User: The target is an Hsp20/alpha crystallin family protein from Nitrospirota: MMKRFPVDPLMQPASQCCSPLIDLYETESHLVFEAELPGVDPEEVVLQVVEHFLIVEGTCPPSRRETSGAAGTFLCMERQGRTFRRILNIPIAVDITKGSATYRNGVVTVRFPKLKGKRITIPIEQK

The starting design is a 93-residue minibinder: SLRGERAALQRTLVDAPADSEAELERMRQVVRRQIRSILPRANDRQGEGVAIKFEYGVQVARERGNEAKARAVAELAREAQPLYERYQRERNQ

Structure prediction before any mutation:
């Protein structure tokens, strides 16, 4: 099946309360992305690397969940369930094949080892 | 090189001045030239990368509060889609 440009989601207004807040920092050995995604099912978060982009997508939970179970009337409702998609630039050279991700305390953490310049001796082969 | 051209497209989408109608129209003209050069030569993975660059451009424009640029970038992506689909079809036959 032919791939399509993702035009229609781009034309929608930005997600209101579901768009994850992102911190990006580096350590001596790693580049680290942290995304605030409280209450998500981590198995339903999609993490992909395309070229030099990290793509984080999934669904925020709705304000009323059946697992909490209570019938009632909202007196204030500010939480909204929405899909989210963030495209994050990977600003330095990293080994994307060794990326890892964890979910703890409502935060998805994605780590990539940094690639450092190395002195490489190119051997001359005599045949 | 195609890699260099794809990088230049990203710089145009993200960094081109877009604070006036004249600047927006200049950006559109540059992007249209870039996609006409890139899309006929892009494989499936490179085409996906081009689509992501447009999406990233829209996202950045909105984060910077420039909705006019965001709409312009999204329209350019819509213009590019039938061209990309045509070139993919011709290459795969």
């Amino acid at each position: 099946m032919m791939k399509r440009f993702p035009v229609d989601p781009l034309m929608q207004p930005a997600s209101q309360c579901c768009s994850p807040l992102i911190d990006l920092y580096e350590t001596e050995s790693h580049l680290v992305f942290e995304a605030e995604l409280p209450g998500v099912d981590p198995e339903e978060v999609v993490l992909q690397v395309v070229e030099h982009f990290l793509i984080v997508e999934g669904t925020c939970p709705p304000s009323r969940r059946e697992t909490s179970g209570a019938a009632g009337t909202f007196l204030c409702m500010e939480r909204q369930g929405r899909t989210f998609r963030r495209i994050l630039n990977i600003p330095i050279a990293v080994d994307i094949t060794k990326g890892s991700a964890t979910y703890r305390n409502g935060v998805v953490t994605v780590r990539f080892p940094k690639l450092k310049g190395k002195r490489i001796t190119i051997p001359i082969e005599q045949k | 090189s195609l890699r260099g051209e794809r990088a230049a497209l990203q710089r145009t989408l993200v960094d081109a001045p877009a604070d006036s109608e004249a600047e927006l129209e200049r950006m559109r003209q540059v992007v249209r030239r870039q996609i006409r050069s890139i899309l006929p030569r892009a494989n499936d993975r490179q085409g996906e990368g081009v689509a992501i660059k447009f999406e990233y451009g829209v996202q950045v424009a909105r984060e910077r509060g420039n909705e006019a640029k965001a709409r312009a970038v999204a329209e350019l992506a819509r213009e590019a889609q039938p061209l990309y689909e045509r070139y993919q079809r011709e290459r795969n036959q």

Where do they meet?

Advisor: The site centers on target strands carrying V50, F53, I55, R85, R86, I87 and N89, with E51 and H52 in a loop. The binder lays helix 3 against it, with help from helices 1 and 4. All structures and outcomes here are computed predictions, untested by experiment.

User: The first candidate is G49H+Q59Y+Q81Y. Binder G49 grazes target V50 and E51, Q59 hydrogen-bonds to the backbone of target I87, and Q81 rests on target F5. What happens?

Advisor: Predicted affinity decreases sharply, and no reliable pose emerges. Tyrosine may be unable to reproduce glutamine's backbone bond, though any of the three larger side chains could be responsible.

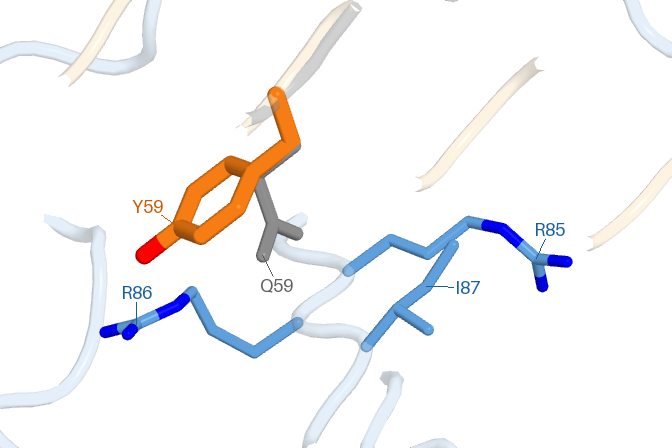
Q59Y overlaid on the earlier pose near target R85, R86 and I87, with the old side chain gray, the new one orange and target residues blue. These views use one predicted model apiece and draw its polar contacts as dashes; the text goes by what most predictions agree on, which may be fewer bonds.

User: What about I52D+V58F+Q81F? Binder I52 nestles against target F53, I55 and I87, V58 has no lasting contact, and Q81 meets target F5.

Advisor: This is predicted to diminish binding greatly, leaving the pose uncertain. Burying aspartate's charge against a hydrophobic patch is a likely cost.

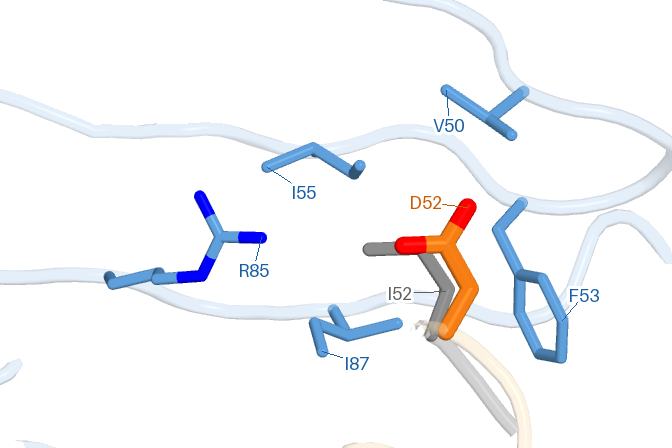
I52D overlaid on the earlier pose near target F53, I55 and I87.

User: And G49S+I52K+E55H? Besides G49 and I52, this replaces binder E55, which lies against target R85 and I87 and forms a salt bridge with R85.

Advisor: Predicted affinity decreases steeply, with no dependable placement. Lysine probably suits the hydrophobic patch no better than aspartate, and histidine cannot pair with arginine's positive charge.

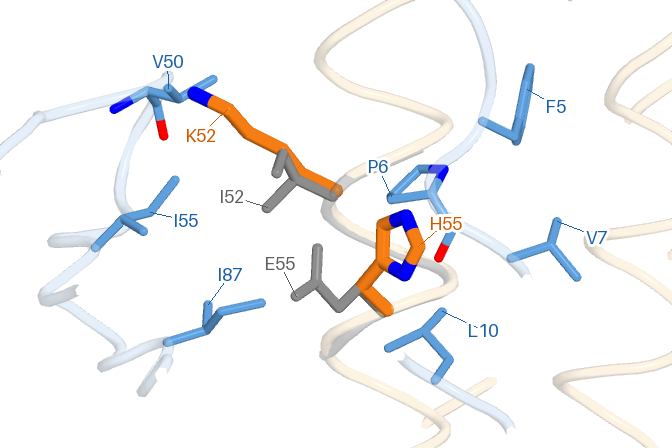
I52K+E55H overlaid on the earlier pose near target V50, I55 and I87.

User: How does Q10E+D44E+F54L+Q88H fare? Binder Q10 leans on target F53, Q88 brushes target M2, and D44 and F54 make no sustained contact.

Advisor: Predicted affinity increases, so this becomes the working design. In a shifted pose, binder E10 packs against target H52 and hydrogen-bonds to it, while the other three new residues make no lasting contact. Binder Q59 gains packing with target I87, but binder E48 and A51 leave target V50 and F5, respectively. The new hydrogen bond may help, though the four substitutions cannot be separated.

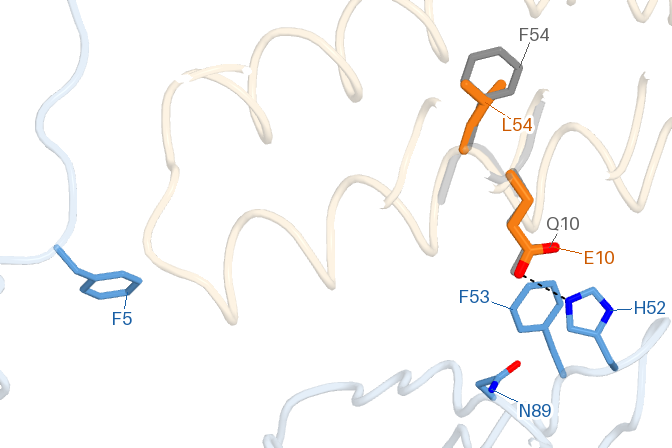
Q10E+F54L with target F5, H52, F53 and N89.

User: From there, what does I52V+Q59Y+E63K do? Binder I52 touches target F53 and I87, Q59 holds target I87, and E63 forms a salt bridge with target R86.

Advisor: It is predicted to diminish binding severely, and the pose is unresolved. Lysine would put a positive charge opposite R86, while valine may underfill the hydrophobic patch.

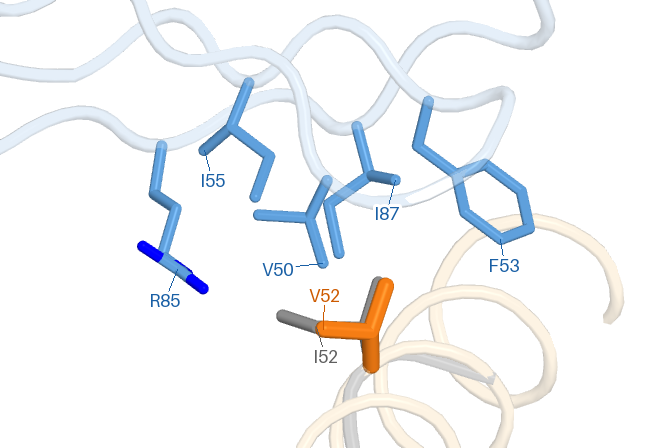
I52V overlaid on the earlier pose near target F53, I55 and I87.

User: Consider R6A+E10H+E63M. Binder R6 pairs with target E51, E10 with target H52, and E63 with target R86.

Advisor: Predicted affinity decreases. The binder shifts: its A6 has no stable contact, H10 rests on target F53, and M63 only skims target R86. Losing two salt bridges and a hydrogen bond is a plausible explanation.

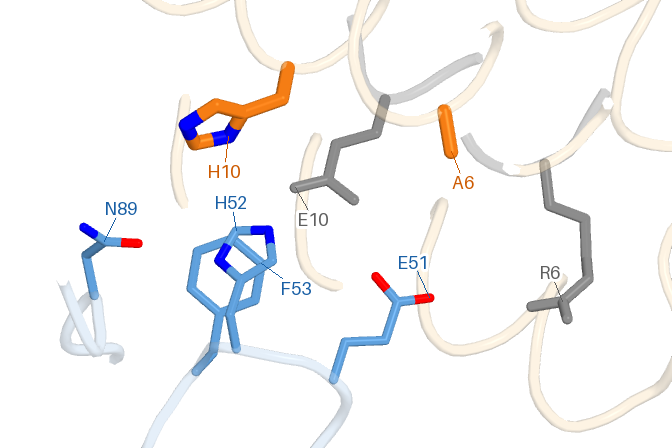
E10H+R6A with target E51, H52 and F53.

User: What of E10N+E55M+Y56M? Binder E10 bonds to target H52, E55 pairs with target R85, and Y56 covers target F53 and I87.

Advisor: A large decrease in affinity is predicted, without a trustworthy pose. Methionine offers neither a charge for R85 nor a ring for F53, and either loss could matter.

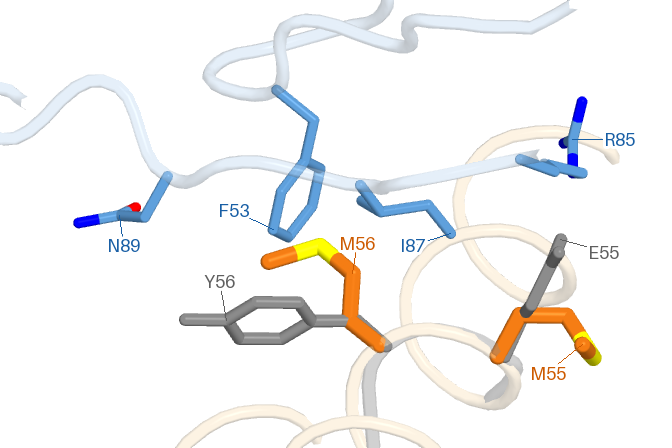
E55M+Y56M overlaid on the earlier pose near target F53, R85 and I87.

User: Next is I52Y+K53H+E63D. Binder I52 sits on target F53 and I87, K53 bridges to target E51 while touching target F53, and E63 pairs with target R86.

Advisor: Predicted affinity decreases greatly. In a shifted pose, binder Y52 reaches target V50, F53, I55 and I87, and D63 keeps its salt bridge. Binder H53 still touches target F53 but loses the bridge to E51. Contacts also appear with target F5 and L10, so touching more residues need not help. The lost bridge or tyrosine's bulk may outweigh these gains.

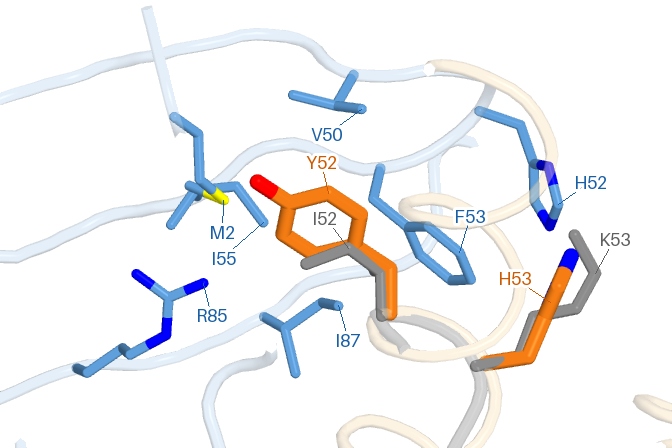
I52Y+K53H near target V50, F53, I55 and I87, with the old binder overlaid on the new pose.

User: And G49H+K53R+E55A? Binder G49 grazes target E51, K53 contacts target E51 and F53, and E55 contacts target R85 and I87.

Advisor: This combination is predicted to diminish binding. The pose moves, and binder H49 packs against target V50 and E51, hydrogen-bonding to the latter. Binder R53 preserves lysine's contacts, but A55 hardly reaches target R85 or I87. The missing packing and salt bridge there seem the likeliest cost.

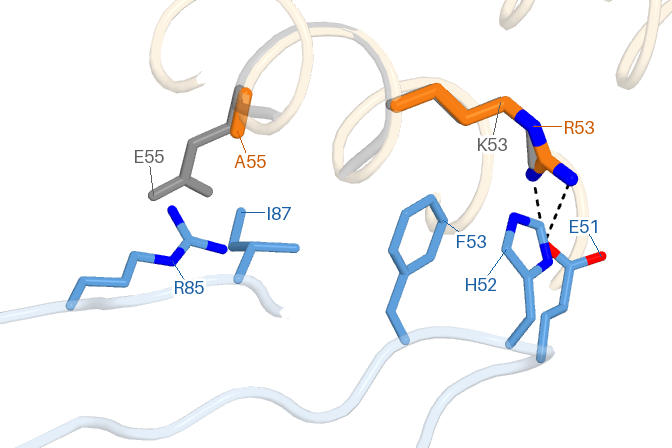
E55A+K53R near target E51, F53, R85 and I87, with the old binder overlaid on the new pose.

User: How about E10I+G49P+Q59K+E63R? These binder residues currently meet target H52, E51 (faintly), I87 and R86, respectively.

Advisor: Predicted affinity decreases sharply, and no convincing complex forms. Two added positive charges near target R86 could repel it, and proline may distort binder helix 3.

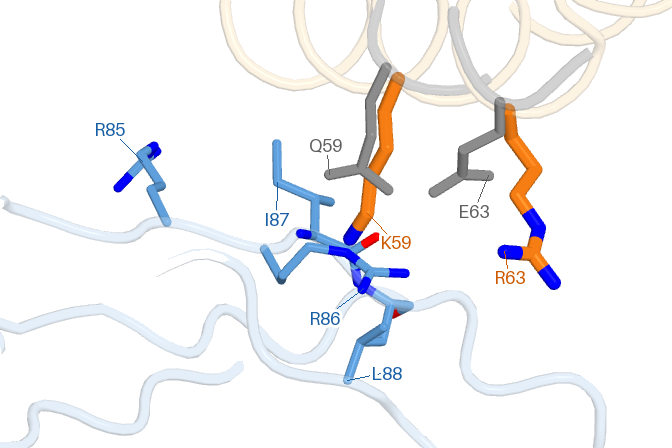
Q59K+E63R overlaid on the earlier pose near target R85, R86 and I87.

User: What follows from E48D+K53F+E55N+Y56W? Binder E48 now lacks a regular partner, K53 and E55 bridge to target E51 and R85, and Y56 covers target F53 and I87.

Advisor: Binding is predicted to diminish greatly. The binder moves, its D48 touching target P6 and its N55 hydrogen-bonding to target R85 and the V7 backbone. Its new phenylalanine rests on target E51 and F53, and W56 keeps tyrosine's partners. However, the salt bridges to target E51 from position 53, to R85 and to R86 vanish, as does packing on H52. The new contacts apparently cannot compensate.

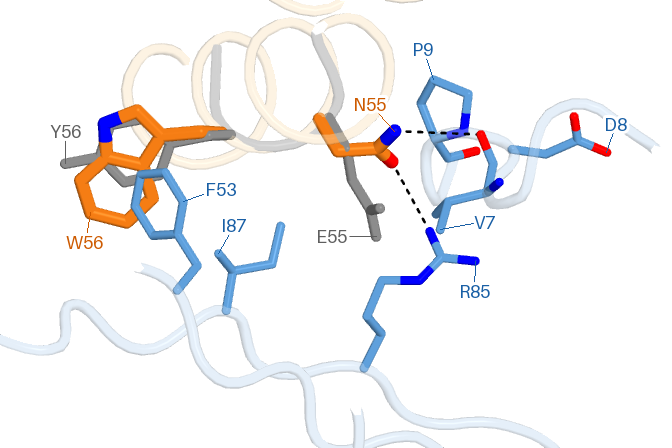
E55N+Y56W near target V7, F53, R85 and I87, with the old binder overlaid on the new pose.

User: Take R45M+Y56F+Q59E. Binder R45 brushes target E51, Y56 lies on target F53 and I87, and Q59 packs and bonds with target I87.

Advisor: Predicted affinity decreases. In the altered pose, binder M45 still only brushes target E51, and F56 adds target N89 to its partners. Binder E59 keeps the backbone bond and gains a salt bridge with target R86. These contacts look favorable and do not explain the result.

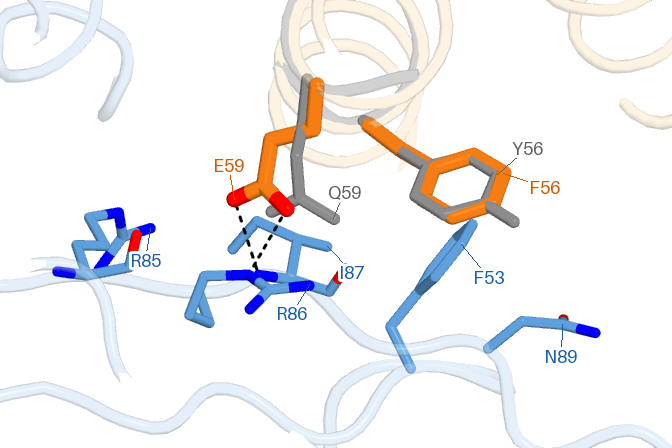
Q59E+Y56F near target F53, R86, I87 and N89, with the old binder overlaid on the new pose.

User: What about E48V+E55I+Y56M+Q59M? Binder E48 has no regular partner, while the other three all touch target I87, with E55 also bridging to target R85.

Advisor: The model predicts a steep decrease in affinity and cannot settle on a pose. These nonpolar side chains give up a salt bridge and a backbone hydrogen bond, which extra hydrophobicity probably cannot replace.

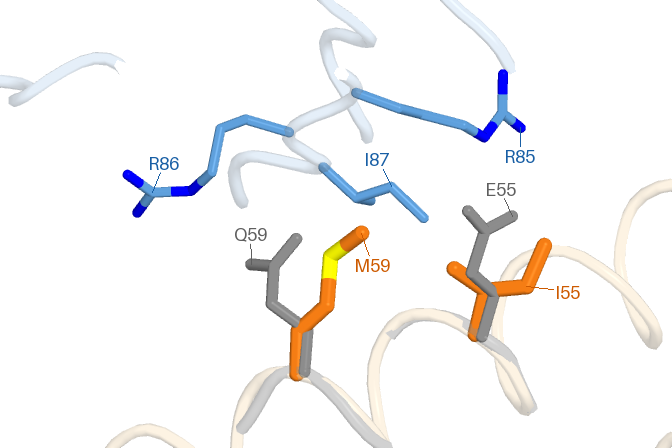
E55I+Q59M overlaid on the earlier pose near target R85, R86 and I87.

User: And R6K+E10Y+Y56M? Binder R6 pairs with target E51, E10 bonds to target H52, and Y56 covers target F53 and I87.

Advisor: This is predicted to diminish binding substantially. Although the pose shifts, binder K6 retains the salt bridge and M56 the same packing partners. Binder Y10 meets target F53 instead of H52. Losing that hydrogen bond, or the ring at binder position 56, may be responsible.

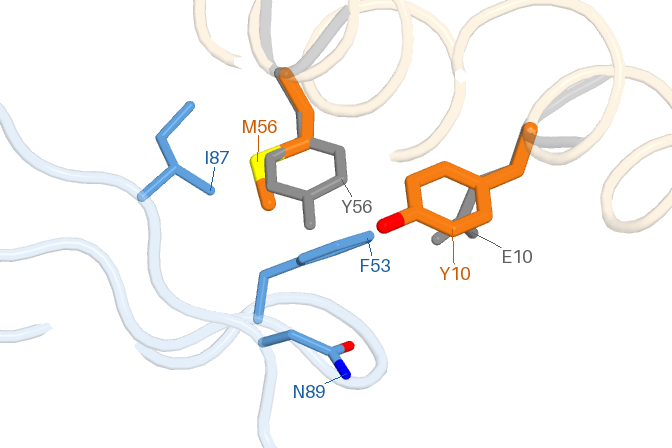
Y56M+E10Y near target F53, I87 and N89, with the old binder overlaid on the new pose.

User: How does A42I+K53R+Q81M fare? Binder K53 contacts target E51 and F53, while A42, in a loop, and Q81 currently have no lasting contact.

Advisor: It is predicted to boost binding and becomes the working design. Binder R53 keeps both contacts, I42 and M81 remain without regular partners, and a shift returns binder E48 to target V50. Arginine's broad charged group may suit the spot, but K53R also appears in a losing candidate, and indirect effects of the other substitutions are possible.

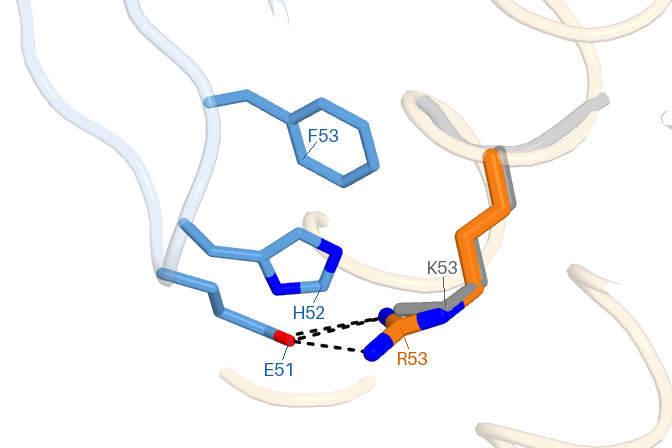
K53R near target E51, H52 and F53, with the old binder overlaid on the new pose.

User: From that design, what does Q59L+E67Y+Y84A do? Binder Q59 packs against target R86 and I87 and bonds to the I87 backbone. E67 and Y84 make no sustained contact.

Advisor: Predicted affinity decreases greatly. Binder L59 touches only target I87, Y67 and A84 find no partners, and binder E48 leaves target V50. Leucine's inability to make the backbone bond may contribute, as may changes within helix 4.

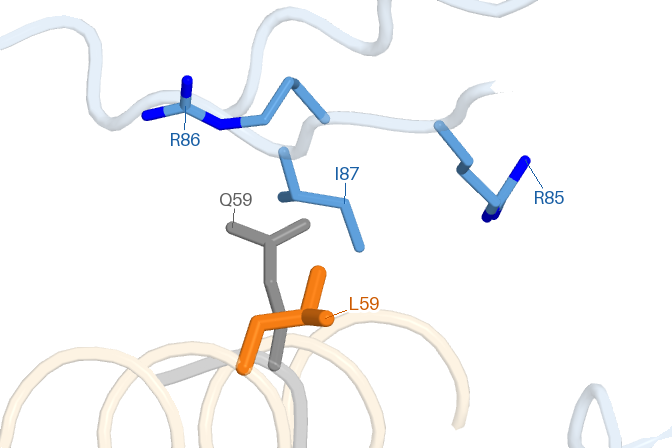
Q59L with target R85, R86 and I87.

User: And I52T+R78M+Y84R? Binder I52 packs against target F53, I55 and I87, while R78 and Y84 lack regular partners.

Advisor: Binding is predicted to diminish sharply, with no reliable pose. Threonine is smaller and more polar than isoleucine, so it probably fits the patch poorly.

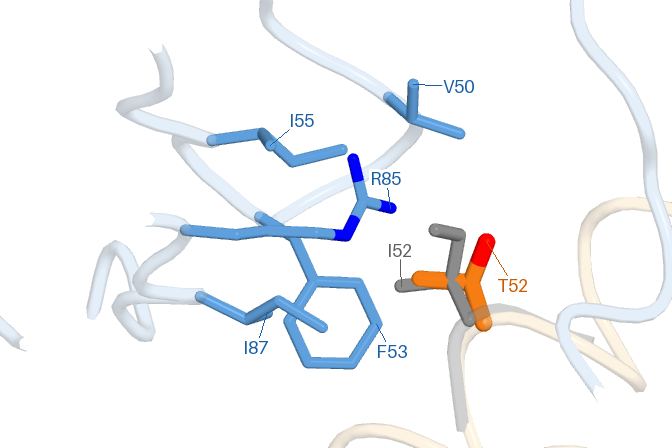
I52T overlaid on the earlier pose near target F53, I55 and I87.

User: Which design comes out best, and what does this target want?

Advisor: The best carries Q10E+A42I+D44E+K53R+F54L+Q81M+Q88H, with a confidently modelled interface and predicted affinity far above the start: SLRGERAALERTLVDAPADSEAELERMRQVVRRQIRSILPRINERQGEGVAIRLEYGVQVARERGNEAKARAVAELAREAMPLYERYHRERNQ

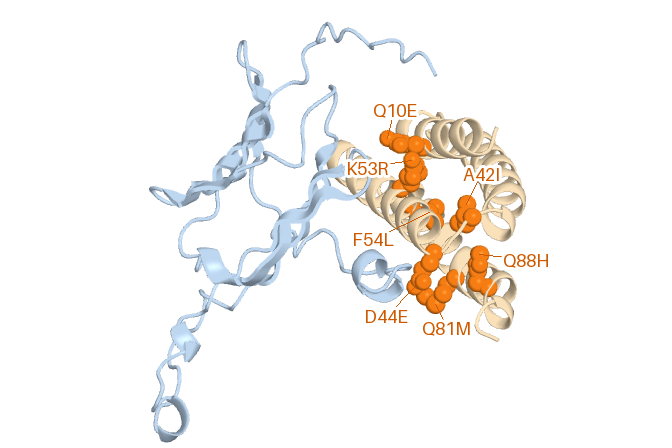
The final complex, with the target pale blue, the binder pale orange and side chains differing from the start as orange spheres.

The predictions favor a hydrophobic center on binder helix 3, with I52 on target F53, I55 and I87, and Y56 on target F53 and I87. Around it they favor matched charges: binder R6 and R53 for target E51, binder E55 for target R85, and binder E63 for target R86. Binder Q59 supplies a hydrogen bond to the target I87 backbone, binder E10 supplies one to target H52, and binder E48 packs against target V50.

They disfavor charged, smaller or bulkier replacements for binder I52, replacing Y56, positive charges facing target R86, and trading polar pairings for nonpolar bulk. Because every candidate combines substitutions, these preferences are inferred from patterns, with no single substitution's effect isolated.